The target is a cupin domain protein from Paenibacillaceae. The site on it is a patch of strands and adjoining loops, where small residues and exposed backbone lie among charged and hydrophobic side chains. The binder is an antibody Fv.

Target sequence: MPRFDEWHASGPGIERKIFPPGETIMSMMAKLRAGAVGAAHSHPHEQLTFVVSGRLRLEMNGALSVAEAGEQFVIPGGAVHEVTALADTVVVETFTPLRADLLATIADDE

Starting design: VH: QVQLVQSGAEVKKPGASVKVSCKAFGYTFTRHQIHWVRQAPGQGLEWVGWIIPDSGITNYAQKFQGRVTMTRDTSISTAYMELSRLRSDDTAVYYCARMYGGLYAFDIWGQGTMVTVSS VL: DIQMTQSPSSVSASVGDRVTIACRASESLYKFLNWYQQRPGKAPQLLIYAASNLQSGVPSRFSGSGSGTDFTLTINSLQPEDFATYYCQQAGDVDWTFGGGTKLEIK

The predicted pose of the binder on its target:
């Protein structure tokens, strides 16, 4: 099981590192190799996806948009979204409220 | 109807190059990766590489590095694979295939293009 | 690159038989393993994606199972049109590879 602050595989060509959460908000990093696809999904949580480096394409509401380093997507709660890395890409993803589903994947300190 | 249509059969001599085309119909060409897969007569499937049509970024199997070039023309929804310095063991049917977004699978295949390399 | 070992390389069976084909990966794929059918002279067709999901239009006699490194394609009650070559294919990273194939022949 993954631990906080550690990189773990989360999909083909994708790794993520989940940070310890705040009271109402949390963040994680993701590394996507060029060509990696973050498969279409939704969640009720509002999400910010900030591009640290690389180029990320978002498909949402039938539209495609691209963010480069220093740019950000806002993904409303409930919106179906899919991303494709157009280069090796690093992002920070931030959620509110807390993603209990993601936190449930984290190993206890044993 | 979603389909991929490839250029016709080619006969080449060793040392030549071949360029195979793959035209997409019935979907947004830039949305999905195009992969190339080949099959020598009587043999299995061999992955050659992919291109992201939106950006033009490519990834090639190590075996083909330096001999293969994948390109596209988004204005006509067409992907291309060029293989240079042909050898007799490059004789194969060359397929293009669409990788559907987050399925990570080839859901649509072209009909294949036979490339024959002979003296 | 992730190596794929597919077995058997060929199998003889009769209409109505149950056939099982195995595929092993050199590294964990989690569930990102696909199966394709290729009839003679035709392009391959997707049967199963993500280990166990049937592609639209594929008969329910086909099923896939497994995760990690070991995967299985099962064909229940073989039909005449099922005599073909079957390939597994790993999608565990951005570099893809196929298994060596399994030719299913009439006994």
């Amino acid at each position: 099981m993954p631990r906080f602050d550690e990189w773990h595989a989360s999909g083909p060509g994708i790794e993520r590192k989940i940070f310890p959460p705040g009271e109402t908000i949390m963040s994680m990093m993701a590394k996507l190799r060029a060509g990696a696809v973050g498969a279409a999904h939704s969640h009720p949580h509002e999400q910010l996806t900030f591009v640290v480096s690389g180029r990320l394409r978002l498909e949402m509401n039938g539209a495609l948009s691209v963010a480069e380093a220093g740019e950000q997507f806002v993904i409303p709660g409930g919106a179906v979204h899919e991303v494709t890395a157009l280069a090796d890409t690093v992002v920070v993803e931030t959620f509110t409220p807390l993603r209990a589903d993601l936190l449930a994947t984290i190993a206890d300190d044993e | 109807q979603v389909q991929l249509v490839q250029s016709g059969a080619e006969v080449k001599k060793p040392g030549a190059s071949v360029k195979v085309s793959c035209k997409a119909f019935g979907y947004t060409f830039t949305r999905h990766q195009i992969h190339w897969v080949r099959q020598a007569p009587g043999q299995g499937l061999e992955w050659v590489g992919w291109i992201i049509p939106d950006s033009g970024i490519t990834n090639y199997a190590q075996k083909f590095q330096g001999r293969v070039t994948m390109t596209r023309d988004t204005s006509i929804s067409t992907a291309y694979m060029e293989l240079s310095r042909l050898r007799s063991d490059d004789t194969a049917v060359y397929y293009c295939a669409r990788m559907y977004g987050g399925l990570y699978a080839f859901d649509i295949w072209g009909q294949g293009t036979m490339v024959t390399v002979s003296s | 690159d992730i190596q794929m070992t597919q077995s058997p390389s060929s199998v003889s069976a009769s209409v109505g038989d149950r056939v099982t084909i195995a595929c092993r990966a050199s590294e964990s794929l989690y569930k990102f393993l696909n199966w394709y059918q290729q009839r003679p002279g035709k392009a391959p067709q997707l049967l199963i994606y993500a280990a166990s999901n049937l592609q639209s239009g594929v008969p329910s006699r086909f099923s896939g199972s497994g995760s990690g490194t070991d995967f299985t394609l099962t064909i229940n009650s073989l039909q005449p049109e099922d005599f073909a070559t079957y390939y597994c294919q790993q999608a565990g990273d951005v570099d893809w590879t196929f298994g060596g194939g399994t030719k299913l022949e009439i006994k």

All structures and outcomes here are computed predictions, with no experiment behind them. Binder residues carry H: or L: for the heavy or light chain, target residues have no prefix, and numbering is sequential along each chain.

At the start, CDR-H1 and CDR-H2 face Ala34, Gly35, Arg57, Glu59 and Leu86. CDR-H3 reaches Pro12, Val37 and Glu82, while the light chain meets Pro12, Arg33 and Ala36.

## H:Ile57 to Val

H:Ile57, in CDR-H2, only grazes Ala34 and Leu86. The change to Val is predicted to increase affinity for the target, and this candidate becomes the running best. Val still brushes Leu86, and H:Tyr104 gains a hydrogen bond to the Pro12 backbone. The smaller side chain may let the Fv settle better, though the local contacts hardly explain the gain.

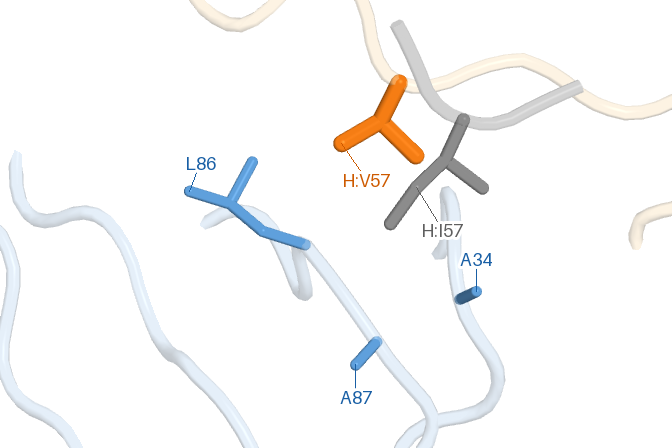
H:Ile57 to Val, with the old side chain gray, the new one orange, and target residues Ala34, Leu86 and Ala87 blue. These views use one predicted model apiece and draw its polar contacts as dashes; the text counts only contacts that most of the models share.

## L:Gly92 to Leu

L:Gly92, in CDR-L3, lies just within reach of Pro12 and Gly13. The predicted verdict on Leu is greatly reduced binding. The complex can no longer be modelled with confidence, so a lack of room for the side chain is only a guess.

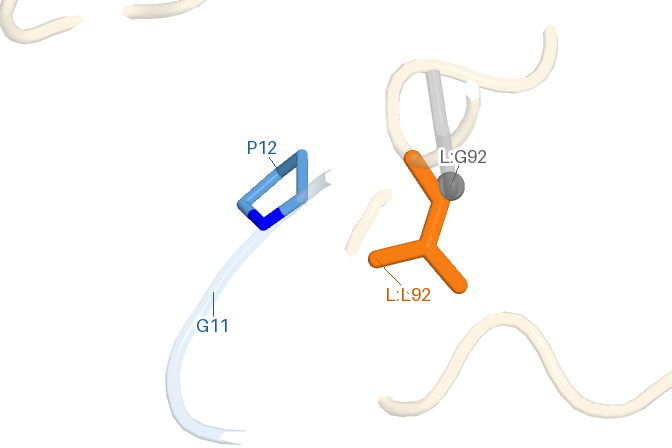
L:Gly92 to Leu, laid onto the earlier design's pose beside Gly11 and Pro12.

## H:Tyr104 to Phe

H:Tyr104, in CDR-H3, rests against Pro12 and Val37 and hydrogen-bonds to the backbone of both. The modelled interaction of the Phe variant loses much strength against the running best. Only the Pro12 packing survives, suggesting that a ring here needs a polar group to sit well.

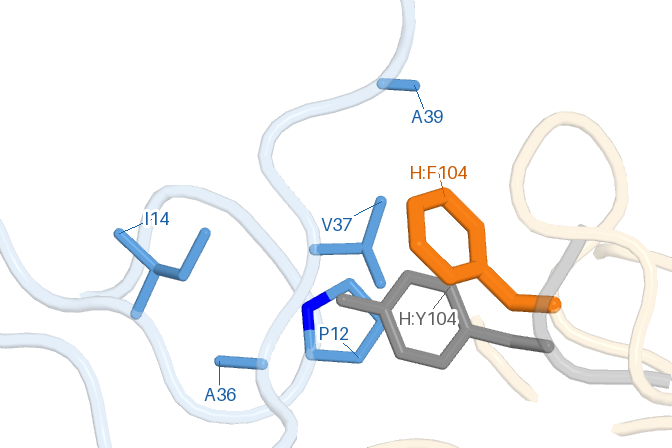
H:Tyr104 to Phe, with Pro12, Val37 and Ala39.

## H:Ser55 to Ala

H:Ser55, in CDR-H2, leans on Leu86. With Ala here, affinity is expected to increase, and the mutation is carried forward alongside H:Val57. Ala keeps the Leu86 contact, while H:Tyr104 loses its bond to Pro12. A methyl group probably suits the leucine surface better than a hydroxyl that must shed water.

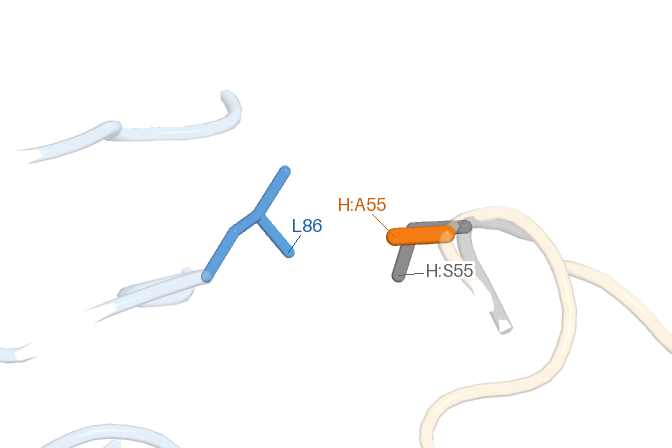
H:Ser55 to Ala, beside Leu86.

## H:Gly101 to Thr

H:Gly101, in CDR-H3, makes glancing contact with Val37 and Glu82. The Thr variant is predicted to bind less strongly than the running best. Thr packs against Glu82 and hydrogen-bonds to it, but the backbone bond from H:Gly102 to Glu82 disappears. The new bond seems a poor trade for the old.

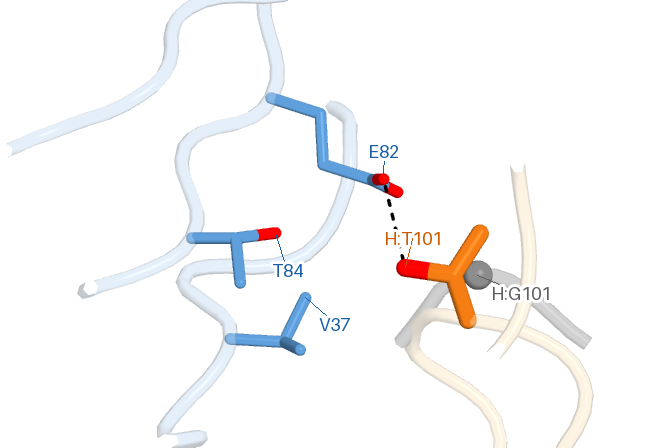
H:Gly101 to Thr, with Val37, Glu82 and Thr84.

## H:Gln33 to Leu

H:Gln33, in CDR-H1, hydrogen-bonds to the Gly35 backbone. The change to Leu sharply decreases computed affinity. Leu merely skims Gly35 and Thr84, and H:Gly102 loses its bond to Glu82. A hydrocarbon cannot replace the amide, and likely leaves a target backbone group without a partner.

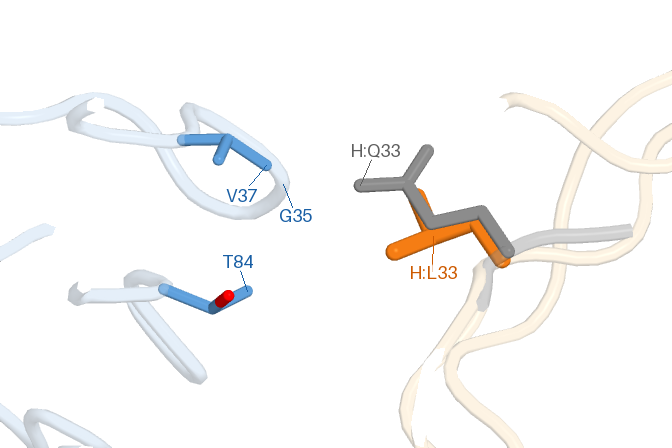
H:Gln33 to Leu, with Gly35, Val37 and Thr84.

## H:Trp50 to Tyr

H:Trp50, in CDR-H2, covers Ala34 and Gly35. The computed verdict on Tyr is reduced binding. Tyr stays on Gly35 and swaps the Ala34 packing for a hydrogen bond to its backbone, while H:Tyr104 regains its Pro12 bond. The broad indole apparently offers more over these small residues than the added bonds do.

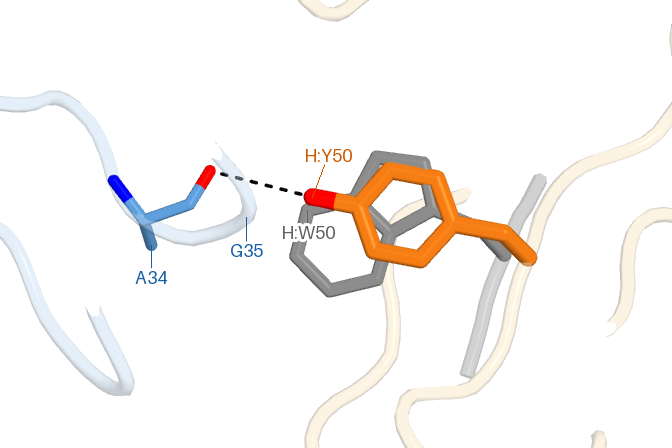
H:Trp50 to Tyr, with Ala34 and Gly35.

## L:Asp93 to Tyr

L:Asp93, in CDR-L3, lies against Arg33 and forms a salt bridge with it. The Tyr variant's predicted interaction is far weaker than that of the running best. The ring scarcely meets Arg33, so the lost charge pairing is the likely cost.

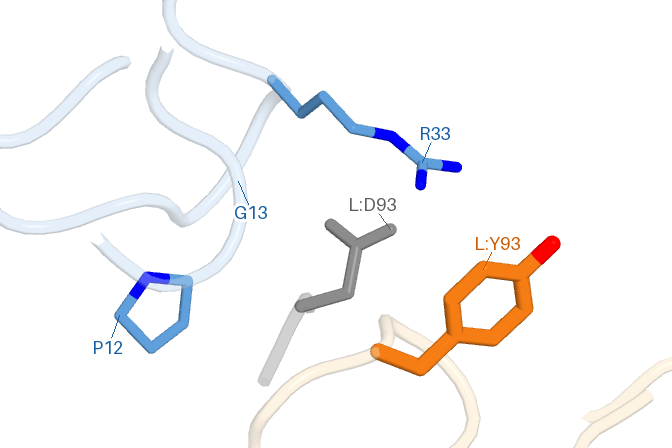
L:Asp93 to Tyr, with Pro12, Gly13 and Arg33.

## H:Asp54 to Ile

H:Asp54, in CDR-H2, makes both a packing contact and a salt bridge with Arg57. With Ile in its place, affinity is expected to fall steeply. Ile touches Arg57 and Leu64, but the salt bridge goes, as does the bond from H:Gly102 to Glu82. Extra hydrophobic contact seems unable to repay those polar losses.

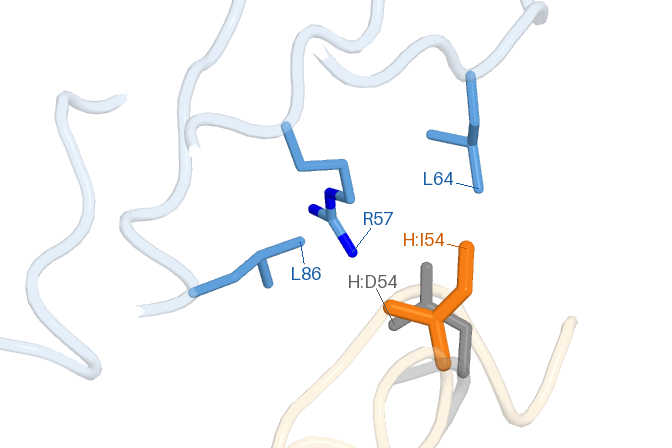
H:Asp54 to Ile, with Arg57, Leu64 and Leu86.

## H:Tyr104 to Val

In the running best, H:Tyr104 packs against Pro12 and Val37 and now hydrogen-bonds only to the Val37 backbone. The Val variant is modelled as binding far less strongly. It holds Pro12 alone, probably because it has neither the ring's reach nor a polar group.

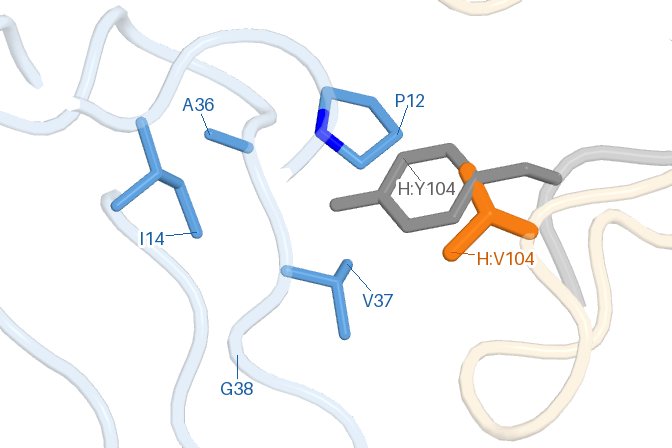
H:Tyr104 to Val, with Pro12, Ile14 and Val37.

## H:Tyr104 to His

This candidate puts His in place of the same tyrosine, which spans Pro12 and Val37. The change leaves predicted affinity about the same, and Tyr stays in the running best. Like Phe and Val, His keeps only the Pro12 packing, so the contacts do not explain why it is tolerated. Being both aromatic and polar may be what counts.

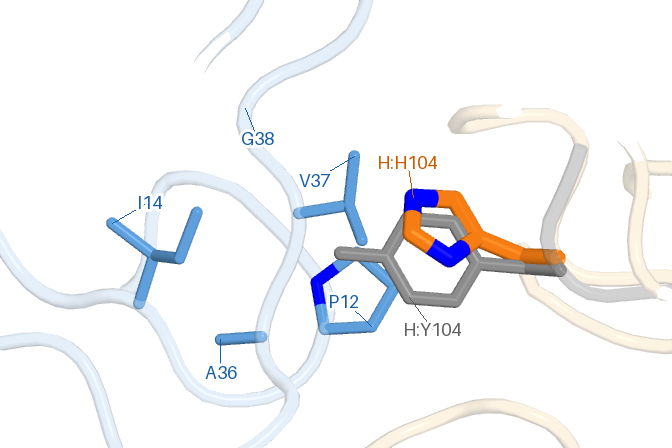
H:Tyr104 to His, with Pro12, Ala36 and Val37.

## H:Tyr104 to Arg

Here Arg replaces the ring that lies on Pro12 and Val37 and bonds to the latter's backbone. The predicted verdict is much reduced binding. Arg keeps the Pro12 contact and the hydrogen bond but loses the Val37 packing, and H:Val57 no longer packs against Leu86. That bond appears insufficient when it comes from a flexible, charged chain.

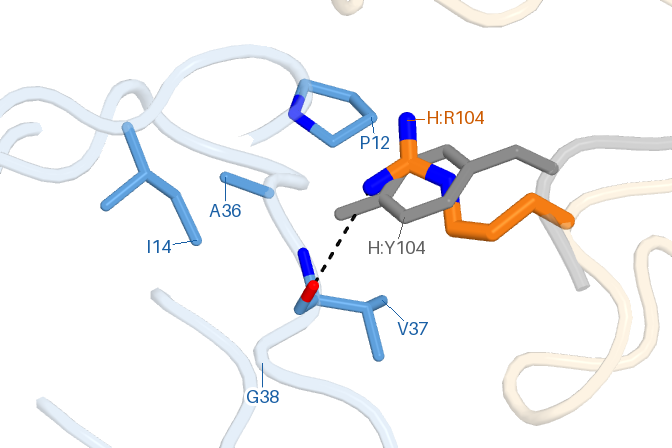
H:Tyr104 to Arg, with Pro12, Val37 and Gly38.

## H:Ile52 to Thr

H:Ile52, in CDR-H2, presses against Leu86. The Thr variant's computed interaction loses a great deal of strength against the running best. Thr gives up Leu86 and only brushes Gly35. Meanwhile H:Gly102 loses its Glu82 bond, and H:Tyr104 gains packing and a backbone hydrogen bond at Ala39. Removing hydrophobic support at Leu86 may shift the wider interface.

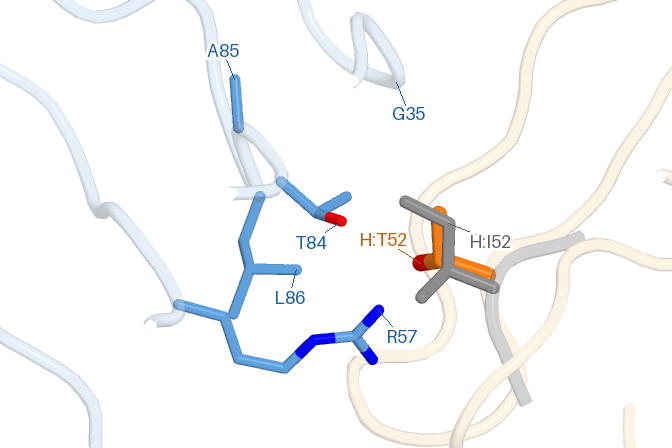
H:Ile52 to Thr, with Gly35, Thr84 and Leu86.

## H:Ile52 to Trp

This mutation puts a much larger side chain where H:Ile52 meets Leu86. With Trp, affinity is expected to drop sharply. No reliable binding arrangement emerges, but taken with Thr, the result suggests a space suited to a medium-sized hydrophobic residue.

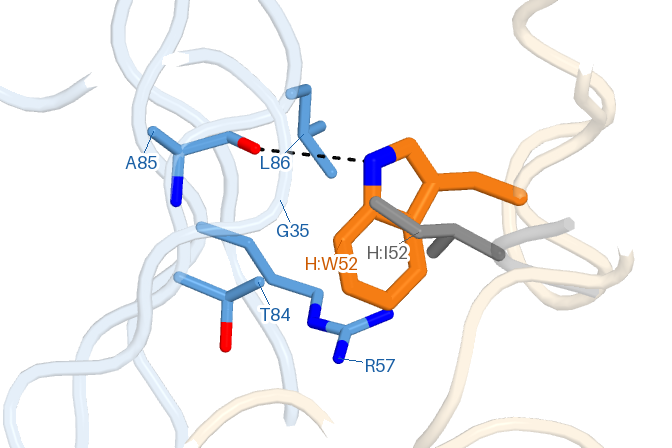
H:Ile52 to Trp, with Gly35, Arg57 and Leu86.

## L:Ala91 to Met

L:Ala91, in CDR-L3, has only marginal contact with Pro12. The Met variant is predicted to bind less strongly than the running best. Its contact with Pro12 is just as marginal, which leaves the loss unexplained.

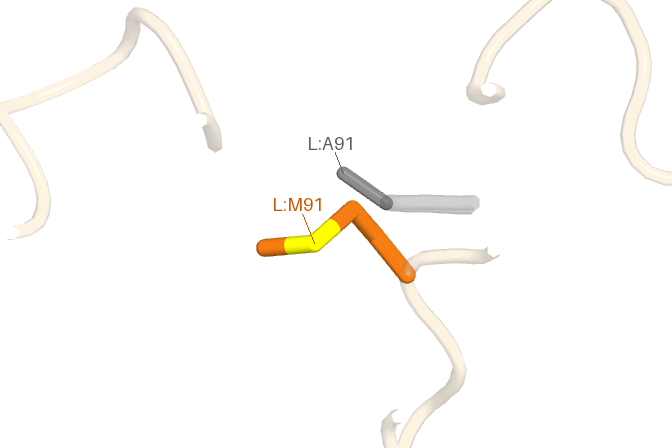
L:Ala91 to Met, with no target residue close enough to be drawn.

## L:Asp95 to Glu

L:Asp95, in CDR-L3, forms a salt bridge with Arg33 in the running best. The change to Glu does not appreciably alter computed affinity, and Asp is retained. Glu makes no persistent target contact, so this bridge looks dispensable, perhaps because L:Asp93 already pairs with Arg33.

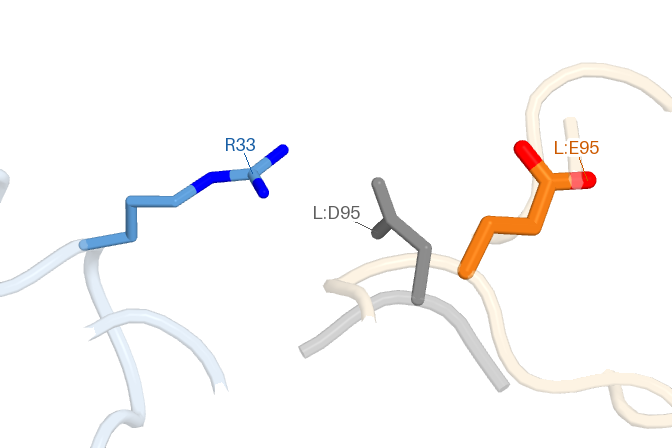
L:Asp95 to Glu, with Arg33.

## H:Gly102 to Pro

H:Gly102, in CDR-H3, hydrogen-bonds through its backbone to Glu82. The modelled verdict on Pro is reduced binding. Pro only grazes Ala39 and Glu82, although H:Tyr104 picks up packing and a backbone hydrogen bond at Ala39. Proline has no amide hydrogen to donate to Glu82, which probably accounts for the loss.

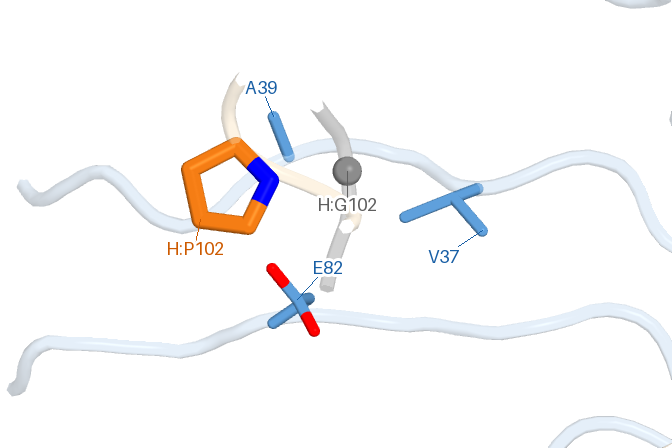
H:Gly102 to Pro, with Val37, Ala39 and Glu82.

## The final design and what the target wants

The best design overall combines H:Ile57 to Val with H:Ser55 to Ala, and is predicted to bind far better than the start.

Final design: VH: QVQLVQSGAEVKKPGASVKVSCKAFGYTFTRHQIHWVRQAPGQGLEWVGWIIPDAGVTNYAQKFQGRVTMTRDTSISTAYMELSRLRSDDTAVYYCARMYGGLYAFDIWGQGTMVTVSS VL: DIQMTQSPSSVSASVGDRVTIACRASESLYKFLNWYQQRPGKAPQLLIYAASNLQSGVPSRFSGSGSGTDFTLTINSLQPEDFATYYCQQAGDVDWTFGGGTKLEIK

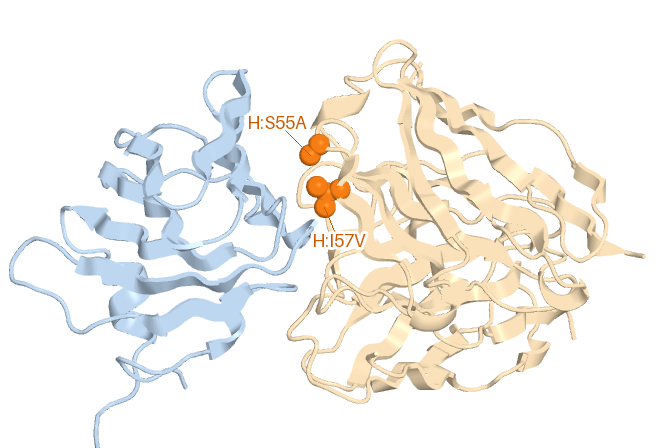
The whole final complex, with the target pale blue, the binder pale orange, and H:Ala55 and H:Val57 as orange spheres.

In this confidently modelled interface, the predictions favor compact hydrophobic side chains around Leu86, supplied by H:Ile52, H:Ala55 and H:Val57. They also favor an acid at each arginine: H:Asp54 at Arg57 and L:Asp93 at Arg33, with the bridge from L:Asp95 mattering less. H:Arg31 pairs with Glu59, L:Phe32 rests on Pro12, and L:Val94 on Arg33 and Ala36, though no candidate tests these positions.

Along the target's small residues, the predictions favor the broad ring of H:Trp50, the hydrogen-bonding amide of H:Gln33, and a polar aromatic at H:104, either Tyr or His. Glycine is preferred at H:101 and H:102, where it preserves the backbone bond to Glu82.

They argue against adding bulk at H:52, L:91 or L:92, making H:52 small and polar, and trading the key salt bridges or the hydrogen bond to Gly35 for hydrophobic surface. A new contact is no sure sign of better predicted binding when it displaces one already there.